The target was a Roadblock/LC7 domain-containing protein.

Target sequence: MDRAEQALTELTEISSQVAAAVLFDKSGKVVASTLPAERAERLASSARALLEAAQEVRAGELTQLEGVSGEGSVFVVRDGDRVIAAVTGHEPTAGLVFYDLKSCLRRAAEEPKAKRRTAAKPMSKRAKSSGSS

Starting nanobody (VHH), numbered sequentially along the chain: QVQLVESGGGSVQAGGSLRLSCAASGVTRSIYAMGWFRQAPGKQREFVAAIPPKRNVRYYADSVKGRFTITRDNAKNTMYLQMDSLKPEDTAVYYCNALFEYSPDFLKAYWGQGTQVTVSS

The predicted pose of the binder on its target:
């Protein structure tokens, strides 16, 4: 499982409100998804429509979008070359969703790391002078 | 709860006209911008027209310039799309949206359920 797919899986496990998510690059190509291809494309299409609606009326700087419809909300977060879109139900907690999506984008950009065991030496005794002899 | 309802769709022969309406209810803050999108079967939703925050400016997709006119009645929270010289390629479900600014970097959009426009040759 690549880093992006792992980050999306962790997102849906950690967030109580995010039901599904897709990650796509600035060209609009889906690079990872929690959904089968057809449903991933429908979510990506909804996200692109939200981005276009905002871009037609506001240039630059906009990083957070929510689109509300009869089926719930679609959230879009843009960070550099990457965009994440997520589906929630009705009346989500927008601040929390945006926080979780930003965290997911950061994790998707990190290099994989092997788990490392650290044999930290415990400290468990009172200090004594070495000259007490 | 903000709700948007489109109306005015229907069937018309090429060269004809239709006028779409989008009525907003449940509005408790100023609408930042409003617009129309459309989606033909098997295609992605595409931009048609928008009224941005500056009321004297209107944006149109190149494919509809000179044929479609977007207007807004703030007293009724209603937006209209006058569609003239209609072509078969204008056949689609037309959706309106309304954008609200919650902060400088957060916009929230509401979408209507859509109204069908069919243009026959």

All structures and binding changes described here were predicted by computation, and none was measured.

The first mutant put D105T+Y110L into the binder's CDR3, and predicted affinity fell sharply against the starting design, the initial reference. D105 had made a backbone hydrogen bond with target Q64, and Y110 had rested against target V68. The mutant could not be placed reliably on the target, so no contacts explained the loss, and neither substitution was kept.

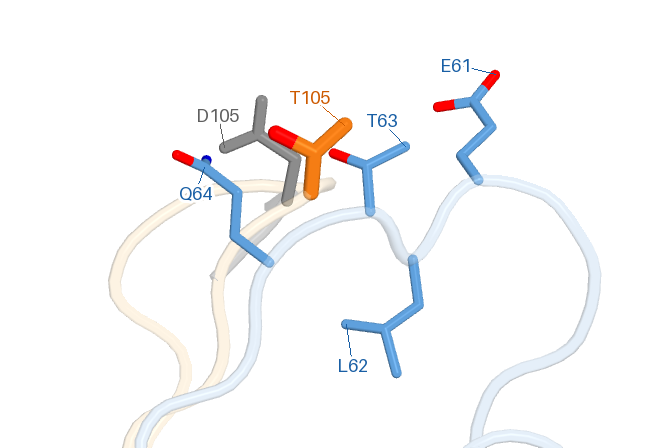
D105T near target T63 and Q64, with the old side chain gray, the new one orange and target residues blue. Throughout, dashed lines are the polar contacts of just the one model drawn; the description keeps to bonds found in a majority of the models.

After P52K+Y59F in CDR2, modelled binding improved. K52 kept the proline's contact with target V57 and added a hydrogen bond to its backbone, while the ring at binder position 59 moved from target E56 to V57. Proline cannot donate a hydrogen bond, which made lysine a plausible contributor, although the substitutions were not separated. This mutant became the reference.

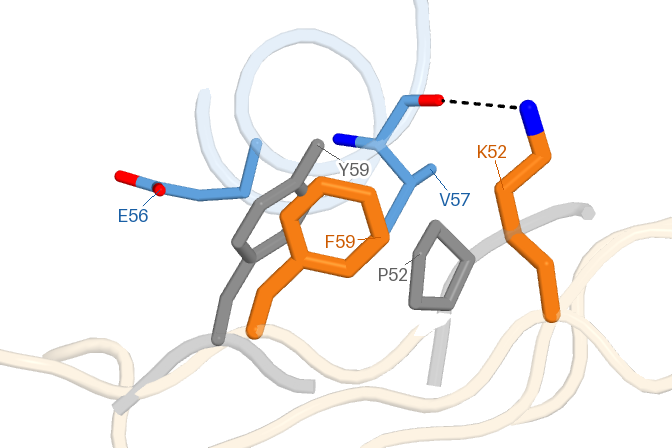
P52K and Y59F beside target E56 and V57.

A33S+F59Y+A109V was predicted to make a tighter binder than the reference. S33 in CDR1 and the restored Y59 touched target V57, as their predecessors had. In CDR3, V109 kept the backbone hydrogen bonds to target E66 and V68 and also reached target L50, suggesting a better hydrophobic fit. Binder L99 and L107 gained contacts with target A54 and R58, respectively. All three substitutions were carried forward.

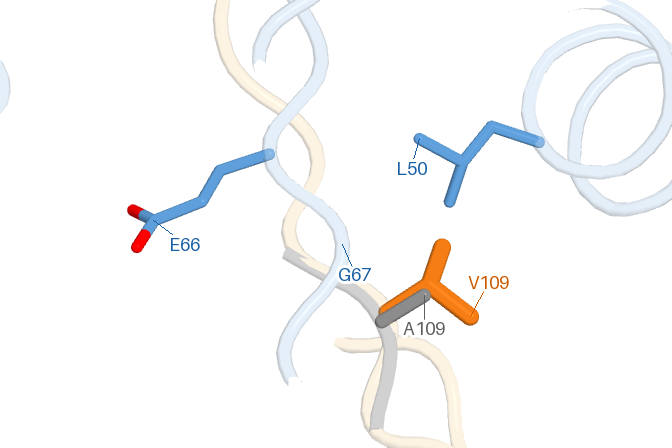
A109V with target L50, E66 and G67.

Judged against this new reference, the Y59W+P104G+F106V mutant's computed hold was far looser. W59 still met target V57, but G104 lost the backbone hydrogen bond to target R58 and only grazed Q64. F106 had lain against target E66, A94 and F98, whereas valine touched Q64 and F98. Binder D105 also lost its backbone pairing with target Q64. A more flexible loop and a missing ring could both have contributed. The mutant was set aside.

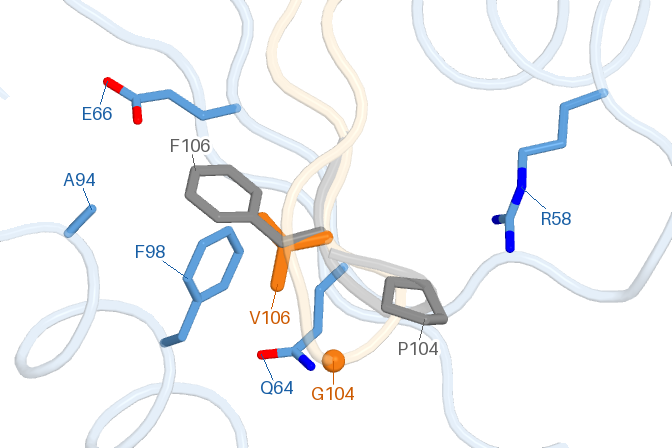
P104G and F106V among target R58, Q64, E66, A94 and F98.

Next came Y59E+F106N+L107F, which greatly lowered predicted affinity and was dropped. E59 brought a negative charge close to target E56. The small, polar N106 touched target Q64 in place of E66, A94 and F98, while F107 kept its backbone pairing and its contact with target L62 but lost R58. Charge repulsion and poorer hydrophobic packing were both reasonable explanations.

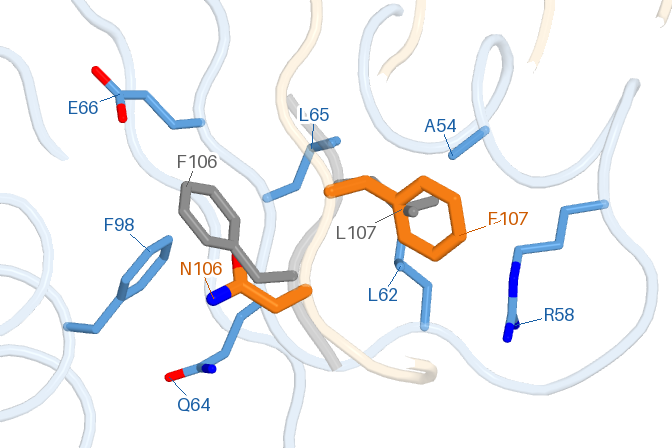
F106N and L107F with target R58, L62, Q64, E66 and F98.

Under L99I+P104A, the modelled interface became neither stronger nor weaker. The contact from binder position 99 slid along the target helix from A54 to A53, and A104 preserved the backbone hydrogen bond to target R58, which evidently did not require proline. Binder Y32 gained a hydrogen bond to the backbone of target V57. With no net benefit, the reference stood.

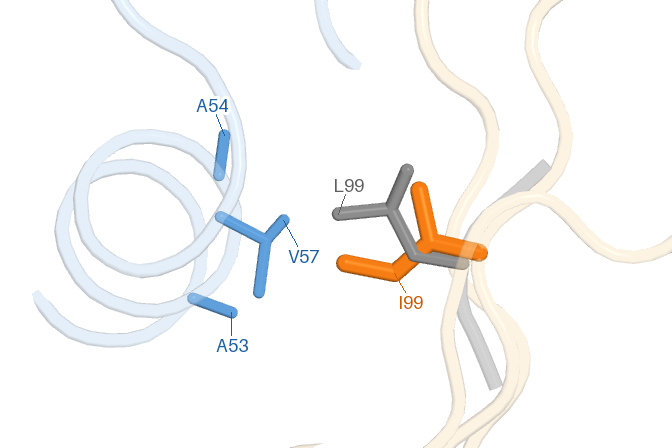
L99I beside target A53, A54 and V57.

When V109A went into the binder alone, predicted affinity fell. Alanine maintained the backbone hydrogen bonds with target E66 and V68 but no longer reached L50, and binder L107 lost contact with target R58. This reversal isolated a benefit from valine, probably because its branched side chain filled space against target L50. V109 was retained.

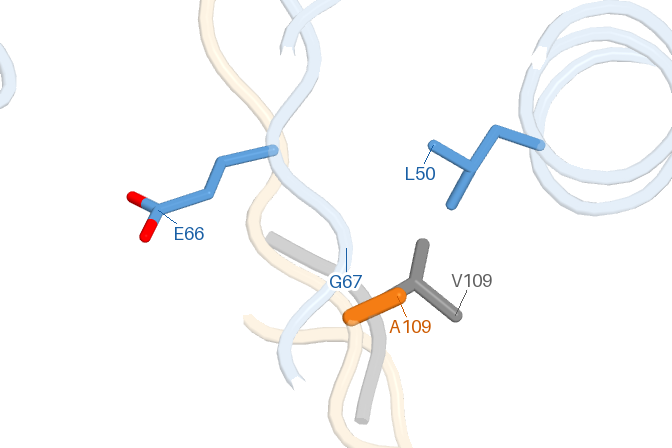
V109A with target L50, E66 and G67.

Computed binding after S33Y+L107S deteriorated severely. Y33 still touched target V57. S107 kept the backbone pairing and the contact with target L62, and formed a hydrogen bond to R58. Although binder D105 gained hydrogen bonds with target T63, binder Y32, F37 and F47 lost contacts with target V57, E52 and E56, respectively. The polar gains apparently could not offset poorer packing along the helix, and neither substitution was adopted.

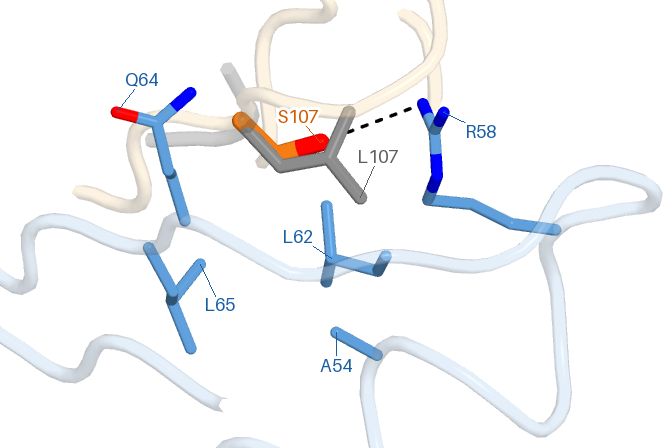
L107S among target A54, R58, L62 and Q64.

K52Y left the binder neither tighter nor looser in the prediction. Like lysine, tyrosine lay against target V57 and hydrogen-bonded to its backbone, suggesting that a positive charge was unnecessary here. Binder F47 picked up target V57 as binder Y32 and S33 lost it. The reference kept K52.

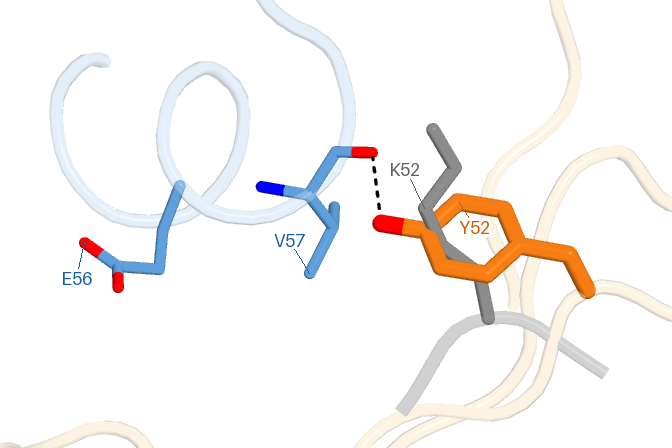
K52Y beside target E56 and V57.

Compared with the reference, the F106L+K108M mutant had a much looser predicted hold and was discarded. L106 touched target Q64 and F98 but not E66 or A94. M108 remained against target E66, yet lost lysine's salt bridge to it and the contact with target V68. Either the ring or the charge, or both, may have mattered.

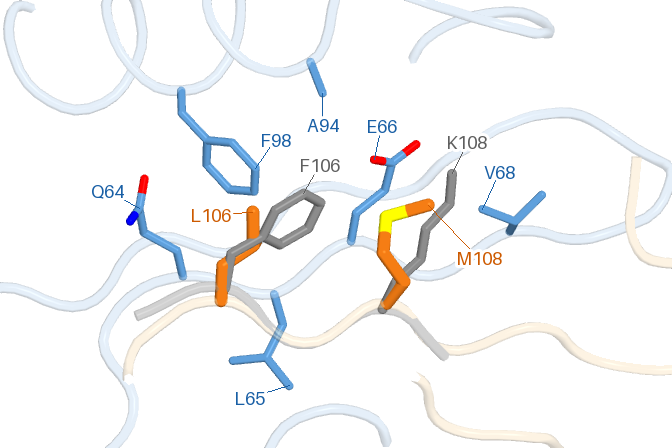
F106L and K108M with target Q64, E66, V68, A94 and F98.

The next mutant carried E101M in CDR3, and its computed affinity was raised. Glutamate had formed a salt bridge with target R58, whereas methionine settled against target L62. Binder F47 and D105 gained hydrogen bonds to target E52 and T63, respectively, and target R58 exchanged its contacts with binder Y32 and P104 for one with Y59. The hydrophobic contact and accompanying adjustments seemed to outweigh the salt bridge, whose charges carry a desolvation cost. M101 joined the reference.

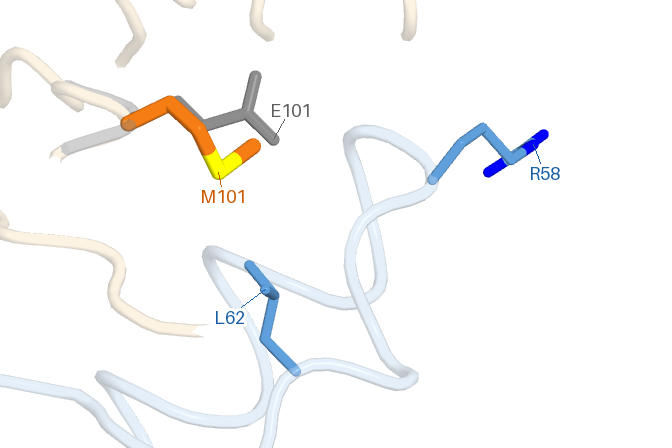
E101M with target R58 and L62.

Under A50V+F106D+L107I, the predicted interface became far weaker. Binder A50 had only brushed target V57, and V50 found no stable partner. Nor did D106, which gave up the ring's contacts with target Q64, E66, A94 and F98. I107 moved from target A54 and L62 to V57 and L65 and lost backbone pairing with Q64. Aspartate probably suited this partly hydrophobic, partly acidic patch poorly, though its effect was not isolated. The reference was unchanged.

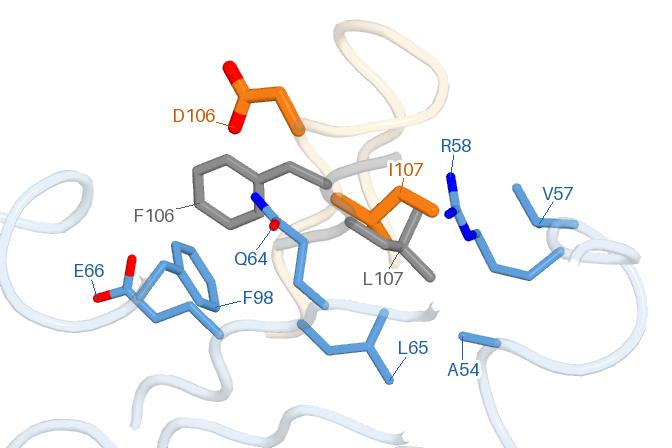
F106D and L107I among target A54, V57, Q64, L65, E66 and F98.

With Y32I+L107W in the binder, expected affinity fell. I32 touched target E56 instead of V57 and A59. W107 kept its backbone pairing but left target A54 and L62 for E56 and V57. The binder shifted on the target, perhaps to accommodate the bulky tryptophan, and a new salt bridge from binder K52 to target E56 did not make up the difference. The pair was not kept.

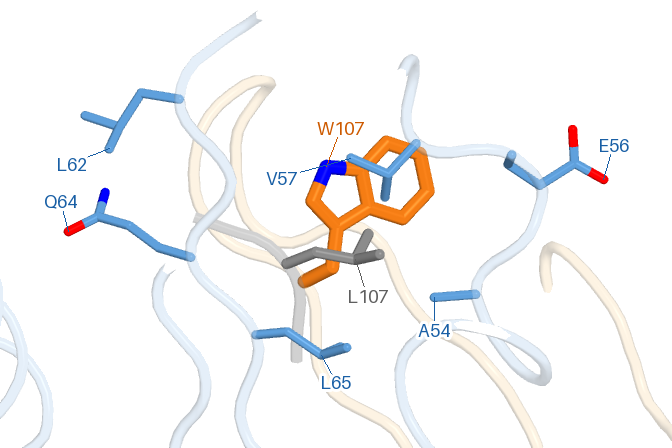
L107W with target A54, E56, V57 and L62.

Modelled binding after Y59R remained comparable. Arginine traded tyrosine's contacts with target V57 and R58 for a salt bridge to E56. The hydrogen bond from binder K52 moved from the backbone of target V57 to that of E56, while binder S33 and F47 lost contact with target V57 and E56, respectively. Gains and losses appeared to cancel, and Y59 stayed.

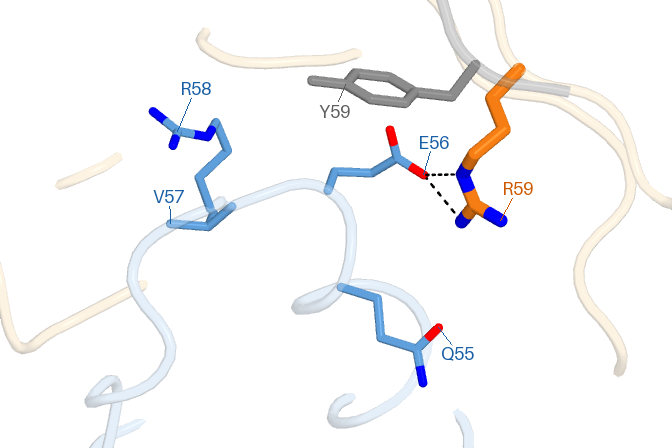
Y59R beside target E56, V57 and R58.

L107K was predicted to make a looser binder. Lysine preserved the backbone pairing with target Q64 and E66, hydrogen-bonded to the backbone of A54 and formed a salt bridge with E56. However, leucine's nonpolar contacts with target A54 and L62 disappeared, and binder Y32 and S33 came away from target V57. This single substitution suggested that hydrophobic fit counted for more here than added polar bonds. L107 was retained.

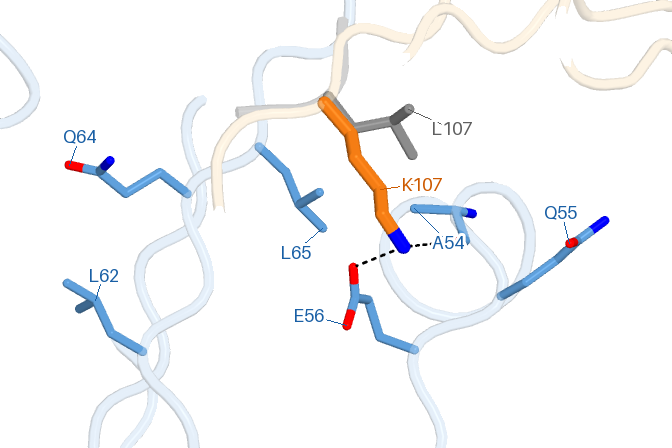
L107K among target A54, E56, L62 and Q64.

Against the reference, the D105N+F106Y mutant's computed hold was neither firmer nor looser. N105 kept the hydrogen bonds with target T63 and Q64. Y106 stayed against target F98 and hydrogen-bonded to E66, while binder K108 lost its salt bridge to that glutamate. A different aromatic ring thus seemed acceptable, and the salt bridge dispensable in this setting. The reference stood.

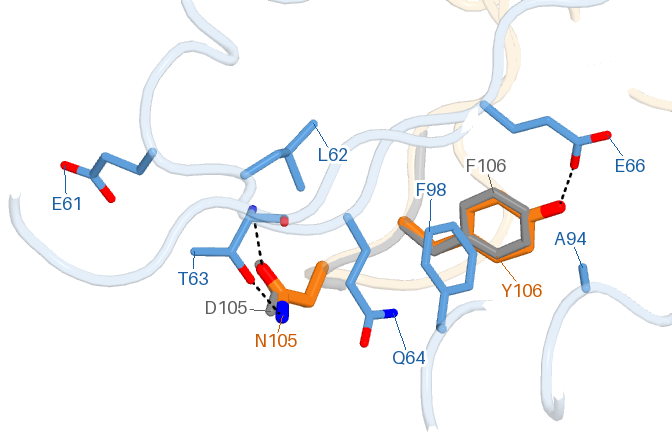
D105N and F106Y with target T63, Q64, E66, A94 and F98.

With D105S, predicted affinity was neither raised nor lowered, and D105 stayed. Serine gave up aspartate's side-chain bonds to target T63 but paired through its backbone with both T63 and Q64. Binder L107 gained target L65, while binder F106 lost target A94. The tolerance at position 105 cast some suspicion on Y110L in the first mutant, although threonine was never tried alone and the background differed.

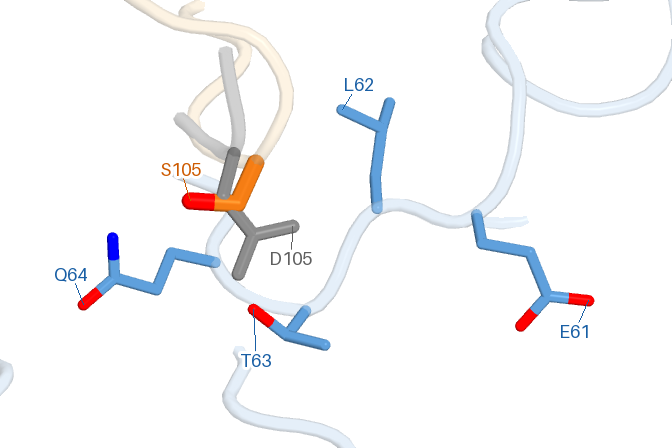
D105S near target L62, T63 and Q64.

The best design overall was the reference established by E101M, carrying A33S+P52K+E101M+A109V relative to the start. It was predicted to bind far better than the starting nanobody, with a confidently modelled interface.

Final sequence: QVQLVESGGGSVQAGGSLRLSCAASGVTRSIYSMGWFRQAPGKQREFVAAIKPKRNVRYYADSVKGRFTITRDNAKNTMYLQMDSLKPEDTAVYYCNALFMYSPDFLKVYWGQGTQVTVSS

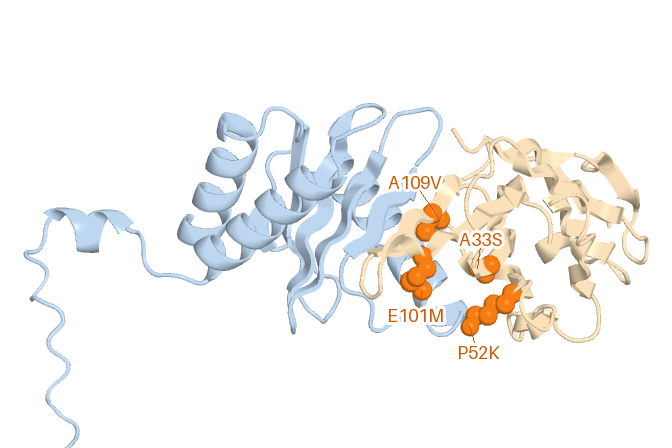
The whole final complex, with the target pale blue, the binder pale orange and side chains that differ from the start shown as orange spheres.

The predictions favored a binder whose backbone at positions 105, 107, 109 and 111 paired with the target strand at Q64, E66 and V68, supported by well-fitted hydrophobic side chains. Single substitutions gave the clearest support for binder M101 against target L62, L107 against target A54 and L62, and V109 against target L50. Combined substitutions suggested keeping an aromatic ring at binder position 106 against target F98 and, less certainly, binder K108 and Y110 beside target E66 and V68. Along the target helix, the best design placed binder Y32, a small S33 and a hydrogen-bond donor at position 52 around target V57, with its framework F37 and F47 against target E52.

The binder tolerated lysine or tyrosine at 52, tyrosine or arginine at 59, and aspartate, asparagine or serine at 105. The predictions argued against shrinking V109 or putting lysine at 107. Every other replacement of L107, every nonaromatic residue at 106, glycine at 104 and glutamate at 59 also fared poorly, though only ever alongside other substitutions. New salt bridges to target E56 brought no net predicted gain, so the results favored preserving backbone pairing and hydrophobic fit over adding charge pairs.